# Designing a minibinder for a rosid pentatricopeptide repeat protein

The target is a pentatricopeptide repeat-containing protein from rosids.

Target sequence: MSDKNVLTWTAMVTGLAIHGRGKEAIRLLDLMRVCDVKPNAVTFSSLFSACCHAGLVEEGLGLFDNMKSKWDLEPNIQHYGCIVDLLGRAGHLNEAYEFIMGMPVKPDAILWRSLLSACNVHEDVVMVRRWGRSSSSYSQS

Starting binder: MSNKDLETLKKIMKLFLDSLKEDPEEIKKAFESIEELKKQLKSLMDFYKRAIKESKLSEDDIRRYERFHAKFKSEIKEILN

The predicted pose of the binder on its target:
């Protein structure tokens, strides 16, 4: 019952995640709890991906904090990478740094590549959106 | 970018540099090529330098951040050749 059900629920979470429907993906977690279906590590990986695509920073951090306390799941390196990506894309660099420094495991190369990529993507978005502020030049100098 | 964000970016870059020094081959594996890694690091260094200019910093802070930029660039070149 629970194994087959968790796979189905996780597939629905993943489907919502890839379509940028992060708040709906988080609501599925609530329904999983009501239906007495325990999420697993893959479920949370999908939820964090959904948060990343939708920019749901506070929601993602809350879910991460609850993994152990509410669901008795120890976050793995992939979960930490998702949160770092979420924070980096949002431009929350100080929070990303503190999060990395608090990790019980050593950051791997894939985590660093994700952070660098997210910082570069965030900078591009910020620079485009601030064009009207004091636009000195579109072409850089 | 706030002064706090710039200081944090410097700390992140330092952690990356330390990881690269410890095990450069492990870091290289995460990228499609050494050329991709160099390109991303150049973009990051350019962003860092632009952030220094756009921040409201004291002259002492500007010198401190620019010293780090120069050191980071030099050490990356040494490691990645």
């Amino acid at each position: 019952m629970s194994d087959k059900n968790v796979l189905t629920w996780t597939a629905m979470v993943t489907g919502l995640a890839i379509h940028g429907r992060g708040k709906e993906a988080i609501r599925l977690l609530d329904l999983m709890r009501v239906c007495d279906v325990k999420p697993n590590a893959v479920t949370f990986s999908s939820l964090f991906s959904a948060c990343c695509h939708a920019g749901l920073v506070e929601e993602g951090l809350g879910l991460f904090d609850n993994m152990k306390s509410k669901w008795d799941l120890e976050p793995n390196i992939q979960h930490y990478g998702c949160i770092v990506d979420l924070l980096g894309r949002a431009g929350h660099l100080n929070e990303a740094y503190e999060f990395i420094m608090g990790m019980p495991v050593k950051p791997d190369a894939i985590l660093w590549r994700s952070l660098l990529s997210a910082c570069n993507v965030h900078e591009d978005v910020v620079m485009v959106r601030r064009w009207g502020r004091s636009s000195s030049s579109y072409s850089q100098s | 970018m706030s002064n706090k964000d710039l200081e944090t970016l410097k700390k992140i870059m330092k952690l990356f540099l330390d990881s690269l020094k410890e095990d450069p081959e492990e870091i290289k594996k995460a990228f499609e090529s050494i050329e991709e890694l160099k390109k991303q690091l150049k973009s990051l260094m350019d962003f860092y330098k632009r952030a220094i200019k756009e921040s409201k910093l004291s002259e002492d802070d500007i010198r401190r951040y620019e010293r780090f930029h120069a050191k980071f660039k030099s050490e990356i070149k040494e490691i990645l050749n």

Nothing here is measured in a lab: the structures are computed, and each effect is judged from a prediction of the interface.

## The loop and the helices on either side

The first candidate carries Phe31Ile, in the loop after the binder's second helix, and predicted affinity falls sharply. Phenylalanine lies against the target's Arg113 and Leu116, whereas with isoleucine the binder cannot be placed reliably. A flat ring can cover both an arginine and a leucine, which a shorter, branched side chain may fail to do.

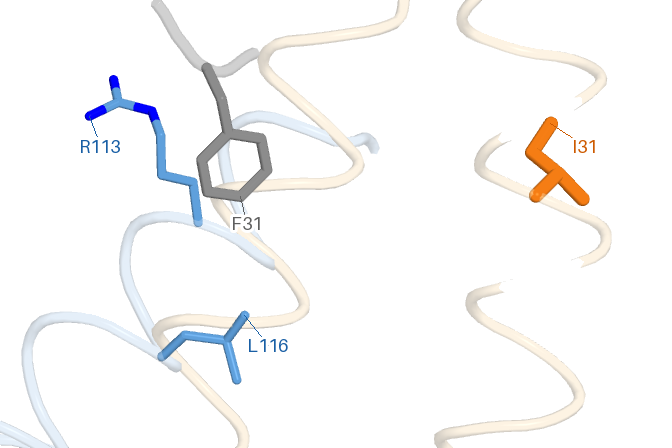
Phe31Ile is laid onto the parent's pose beside the target's Arg113 and Leu116, with the old side chain gray, the new one orange and target residues blue. Each close-up shows one of several predicted models, with close polar atoms joined by dashes; the description keeps to bonds found in a majority of the models.

Lys11Ala in helix 1 and Glu54Asp in helix 3 come together, and predicted affinity holds steady. Alanine still meets the target's Tyr97, as lysine does. Glu54 only grazes the target's Met127, while aspartate forms a salt bridge with its Arg130. The new charge pair brings no net benefit in this combination, and neither mutation is kept.

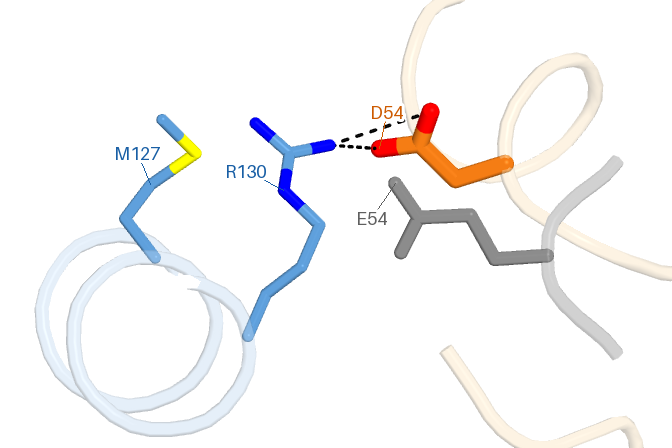
Glu54Asp is shown with the target's Met127 and Arg130.

With Leu17Val, in helix 1, the predicted effect is positive. Neither side chain has a lasting contact with the target, so the cause is probably indirect. Binder residues Ile12 and Leu44 both gain contact with the target's Cys119, while Thr8 leaves its Tyr97, hinting that the helices settle differently. This candidate becomes the parent.

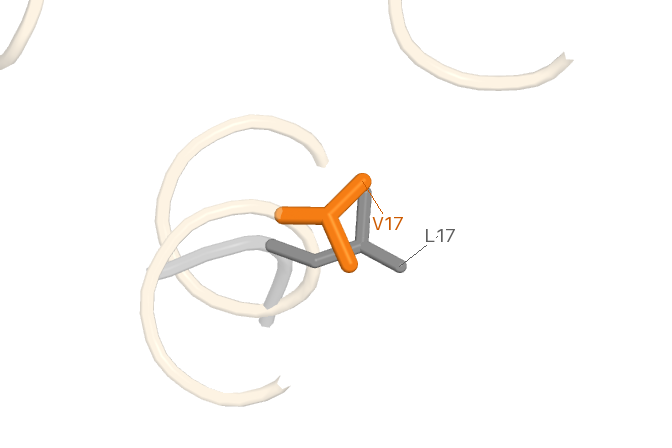
Leu17Val is shown with no target residue near enough to draw.

Phe31Leu makes a much poorer predicted binder. The ring's contacts with the target's Arg113 and Leu116 give way to a complex with no dependable arrangement. Leucine is hydrophobic and branches farther from the backbone than isoleucine, so neither greasiness nor a different branch point appears to be enough.

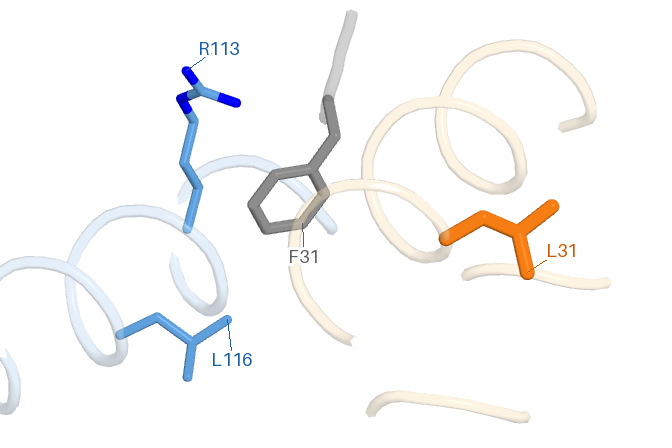
Phe31Leu is overlaid on the parent's pose at the target's Arg113 and Leu116.

## Along helix 1

Predicted affinity falls with Leu15Ile. Leucine rests between the target's Tyr97 and Trp112, and isoleucine keeps both while also reaching Met101. The contacts therefore do not explain the loss, although branching next to the backbone may suit this helix or the aromatic surface less well.

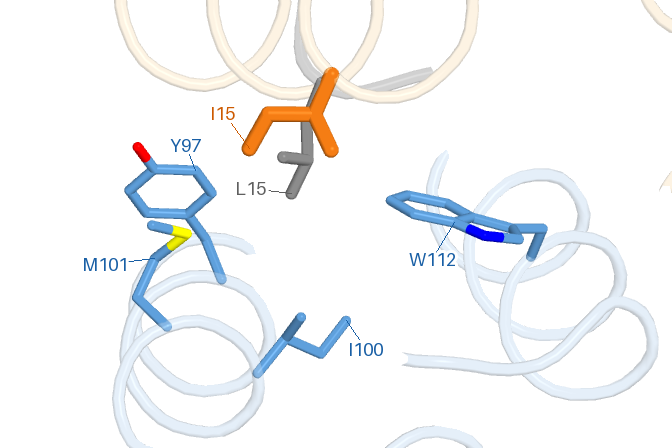
Leu15Ile is shown among the target's Tyr97, Ile100, Met101 and Trp112.

For Glu22Gln, the predicted effect is negative. Glutamate forms a salt bridge with Lys106 in a target loop, and glutamine merely brushes that lysine. Since the two side chains are almost the same size, the charge is probably what matters.

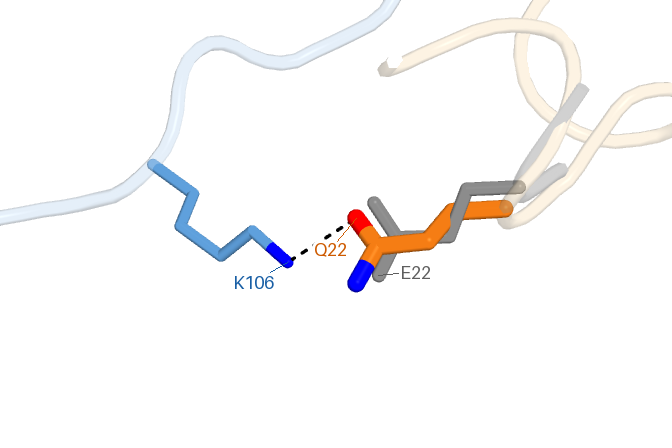
Glu22Gln is shown next to the target's Lys106.

Ile12Gln causes a steep fall in predicted affinity. Isoleucine nestles against the target's Tyr97, Leu115 and Cys119, and the glutamine candidate has no trustworthy binding mode. Burying an amide in this largely nonpolar patch would likely cost it its hydrogen bonds to water, with little offered in return.

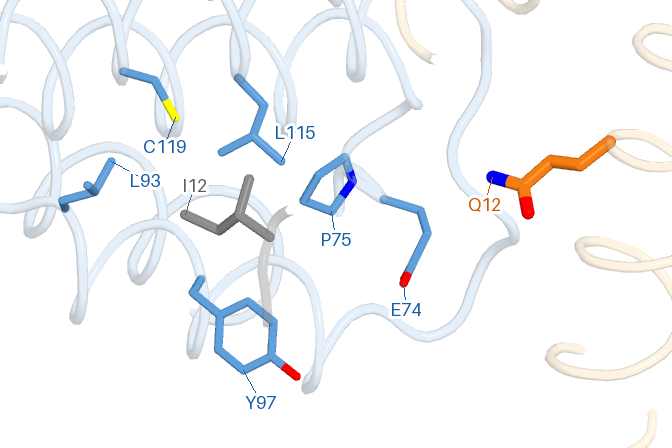
Ile12Gln is laid onto the parent's pose near the target's Leu93, Tyr97, Leu115 and Cys119.

## Around the target's Arg113 and Leu116

The candidate with Leu44Ile, in helix 3, is a poorer predicted binder. Leucine touches the target's Cys119, but isoleucine meets Leu116 instead and the binder shifts. Some new contacts form, yet binder residues Ile12, Leu15 and Ala30 part from the target's Cys119, Tyr97 and Ala109, respectively. Side-chain shape here seems to influence how the whole binder sits.

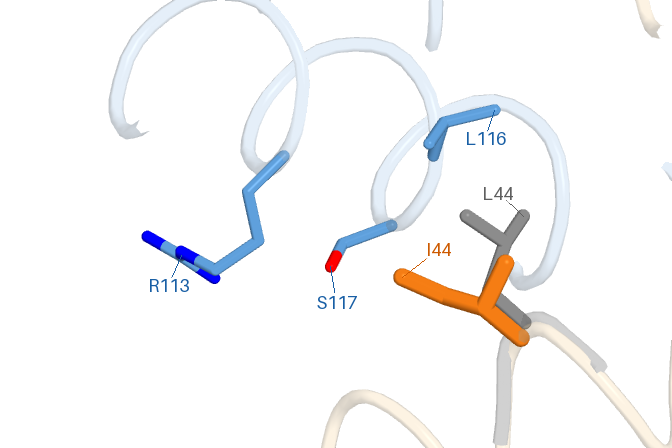
Leu44Ile is shown with the old binder laid onto the new pose, near the target's Arg113, Leu116 and Ser117.

Phe31Val lowers predicted affinity, though less severely than the earlier replacements at this position. Valine makes no stable contact where the ring covers the target's Arg113 and Leu116. The binder moves, with the same gains and losses elsewhere as for Leu44Ile. Why this smaller residue is better tolerated than isoleucine or leucine is unclear.

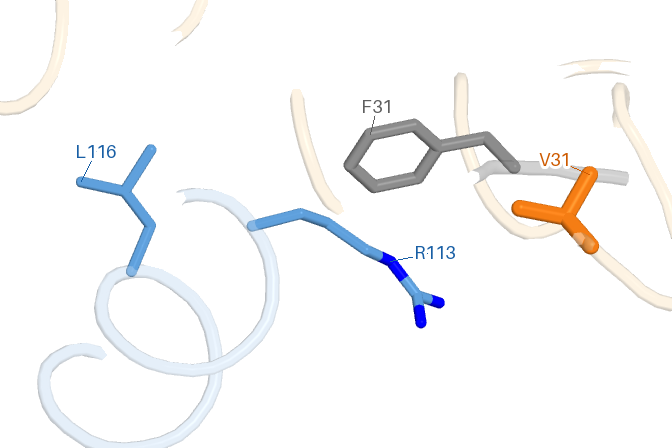
Phe31Val is shown facing the target's Arg113 and Leu116.

The predicted effect of Phe31Met is strongly negative. Methionine is long and flexible, but the complex has no convincing pose once it replaces the ring against the target's Arg113 and Leu116. All four nonaromatic replacements fare worse than phenylalanine, suggesting a need for its broad, rigid face.

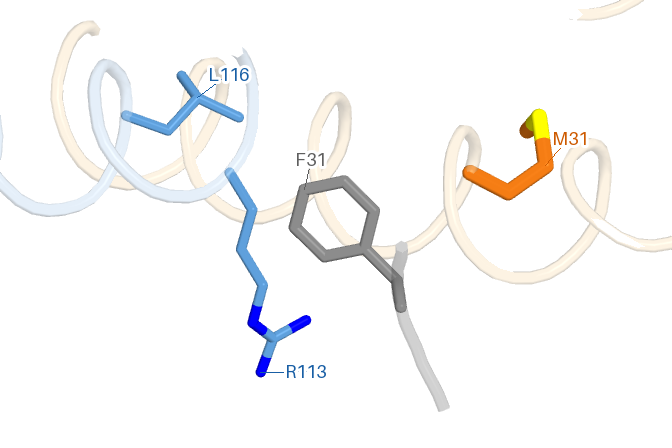
Phe31Met is superimposed on the parent's pose by the target's Arg113 and Leu116.

Glu26Arg, in helix 2, gives a poorer predicted binder. Glutamate leans against the target's Ala109, whereas arginine hydrogen bonds to the backbone of its Pro107. That bond evidently does not compensate, perhaps because it is exposed to water or because a positive charge is unwelcome near the target's Lys106.

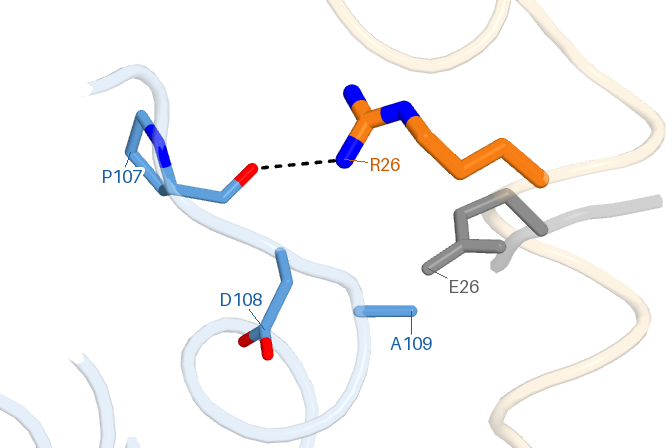
Glu26Arg is shown beside the target's Pro107, Asp108 and Ala109.

Predicted affinity rises with Ala30Gly, also in helix 2. Alanine touches the target's Ala109 and Arg113 and makes a backbone hydrogen bond to the latter; glycine retains only that bond. In helix 3, the backbone of Gln40 gains a hydrogen bond to the target's Asn120, Phe47 trades the target's His122 for Met127, and Leu44 loses the target's Cys119. Removing the methyl group may let the binder seat more comfortably. Gly30 joins Val17 in the parent.

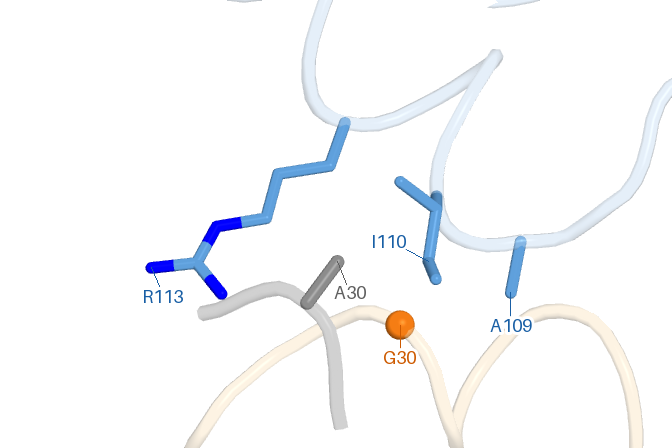
Ala30Gly is shown with the target's Ala109, Ile110 and Arg113.

## Helix 3 and the target's Cys119 and Asn120

Ser43Gln leaves predicted affinity essentially unchanged. Serine hydrogen bonds to the target's Asn120, while the longer glutamine only skims Asn120 and Glu123. That bond appears dispensable, and the parent stays as it is.

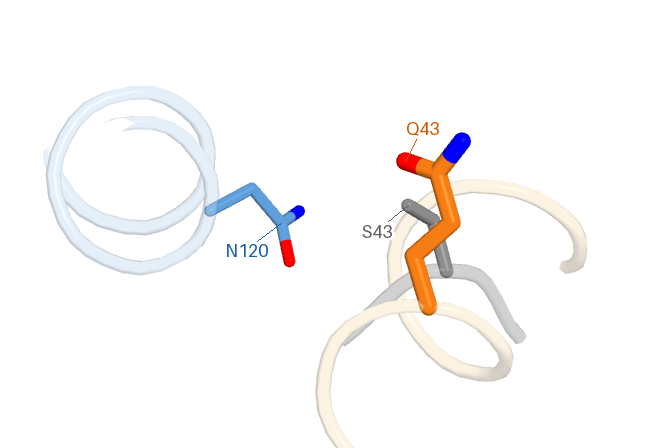
Ser43Gln is shown beside the target's Asn120.

Leu44Ser yields a far poorer predicted binder. The backbone at this position hydrogen bonds to the target's Asn120 both before and after the mutation, but the binder shifts and its Phe47 loses the target's Met127. Together with the isoleucine result, this suggests that leucine's bulk and shape hold helix 3 in place, possibly through packing within the binder too.

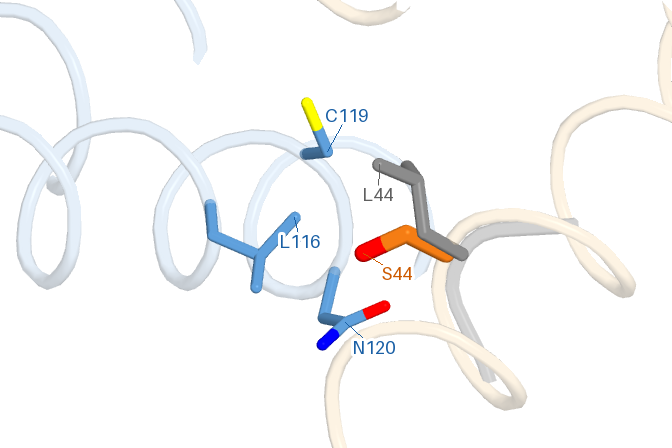
Leu44Ser is shown near the target's Leu116, Cys119 and Asn120.

The next candidate combines Ser19Ala in helix 1 with Phe47Gln in helix 3, and predicted affinity rises substantially. Alanine keeps serine's contact with the target's Trp112, offering a nonpolar methyl group to the ring. Phenylalanine lies across the target's Glu123 and Met127, whereas glutamine hydrogen bonds to the backbone of its Cys119, a plausible match for a partly polar site. Helix 1 also engages further: Lys11 hydrogen bonds to the target's Asn94, and Ile12 and Leu15 reach the target's Leu93 and Ile100, respectively. Neither mutation is tested alone, so the credit belongs to the pair, and both enter the parent.

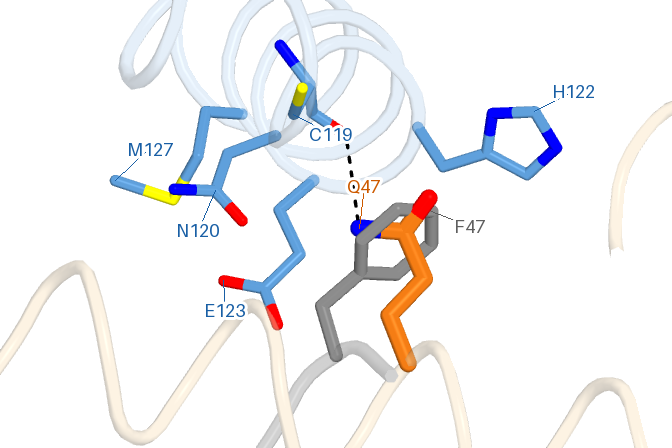
Phe47Gln is shown among the target's Cys119, Asn120, His122, Glu123 and Met127.

## The flanks of the interface

For Ile27Val, in helix 2, the predicted effect is neutral. Both side chains contact the target's Trp112, so isoleucine's extra carbon seems unnecessary. The parent keeps isoleucine.

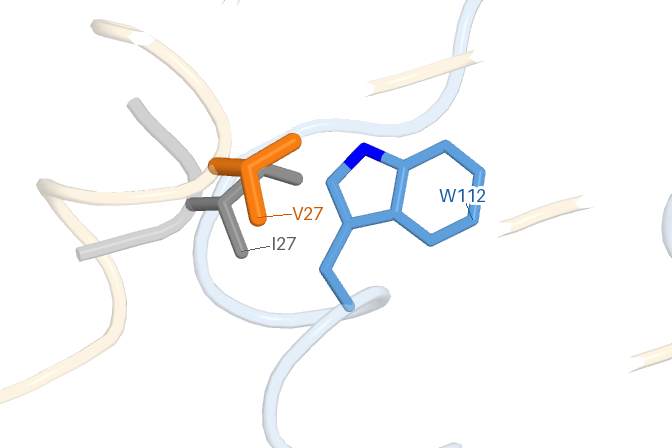
Ile27Val is shown against the target's Trp112.

With Glu36Ile, in helix 3, predicted affinity falls. Glutamate forms a salt bridge with the target's Arg113, while isoleucine finds no steady partner. The binder's Lys11 and Leu15 also lose their recently gained contacts with the target's Asn94 and Ile100. As at binder position 22, an acid opposite a basic target residue appears worth keeping.

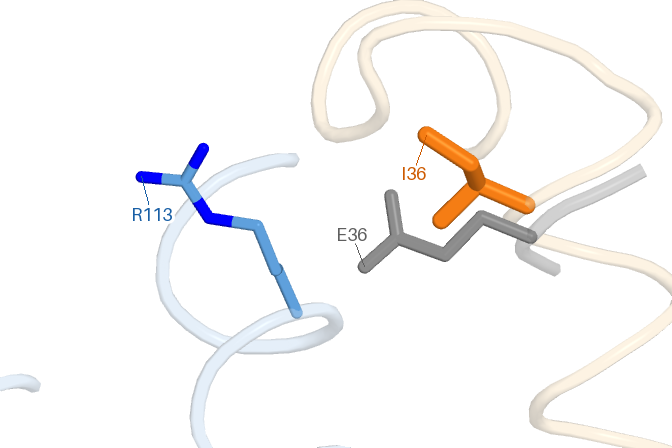
Glu36Ile is shown opposite the target's Arg113.

Asp5Glu in helix 1, paired with Ser43Arg in helix 3, gives about the same predicted affinity as the parent. Asp5 has no consistent target contact, and glutamate only just reaches the target's His122. Arginine replaces serine's hydrogen bond to the target's Asn120 with a packing contact and adds a salt bridge to its Asp124. The binder's Glu54 also pairs with the target's Arg130, but Lys11 and Leu15 again let go of the target's Asn94 and Ile100. Gains and losses may cancel, and neither mutation is carried forward.

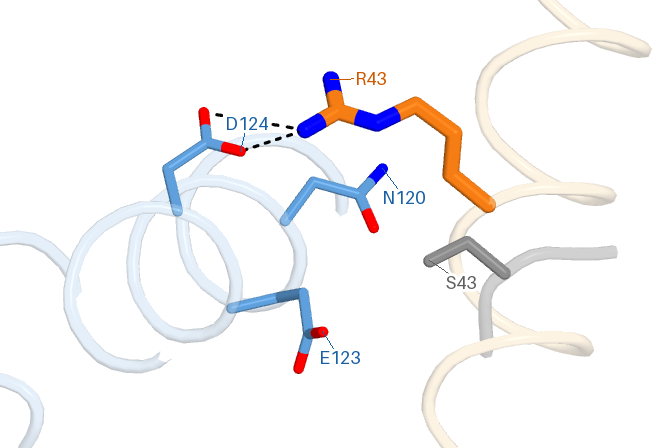
Ser43Arg is shown with the target's Asn120, Glu123 and Asp124.

## The complex as a whole

The best design carries Leu17Val, Ser19Ala, Ala30Gly and Phe47Gln. It is a far better predicted binder than the starting design, and its interface is modelled with confidence.

Final binder: MSNKDLETLKKIMKLFVDALKEDPEEIKKGFESIEELKKQLKSLMDQYKRAIKESKLSEDDIRRYERFHAKFKSEIKEILN

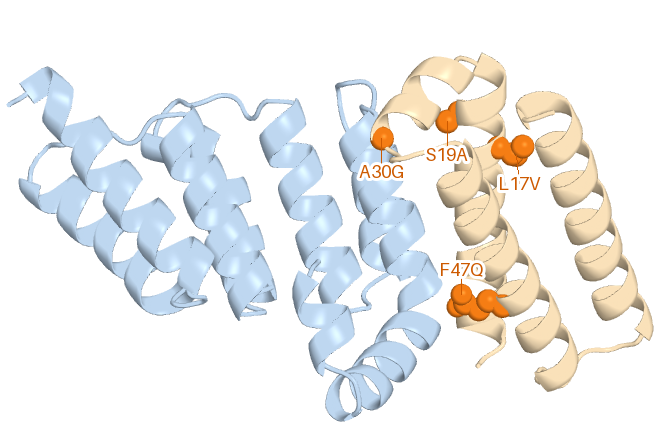
The final complex is shown with the target pale blue, the binder pale orange and the side chains that differ from the start as orange spheres.

## What this target wants

The predictions favor a hydrophobic center covering the target's Tyr97, Trp112, Leu115, Leu116 and Cys119. On the binder, that means a nonpolar residue such as isoleucine at 12, leucine at 15 and 44, and phenylalanine at 31 against the target's Arg113 and Leu116. Binder residues Phe16 and Leu41 also contribute to this surface, though neither is varied.

Around that center, the predictions favor glutamates at binder positions 22 and 36, facing the target's Lys106 and Arg113, and glutamate over arginine at 26. They also prefer valine at 17, glycine at 30, and alanine at 19 together with a glutamine at 47 that bonds to the backbone of the target's Cys119. Binder positions 27 and 43 tolerate the replacements tried.

The changes to avoid, by these predictions, are removing the ring at binder position 31, putting polar residues at 12 or 44, swapping leucine for isoleucine at 15 or 44, and giving up either acid at 22 or 36. Extra salt bridges toward the target's Asp124 and Arg130 bring no predicted gain in the combinations tried.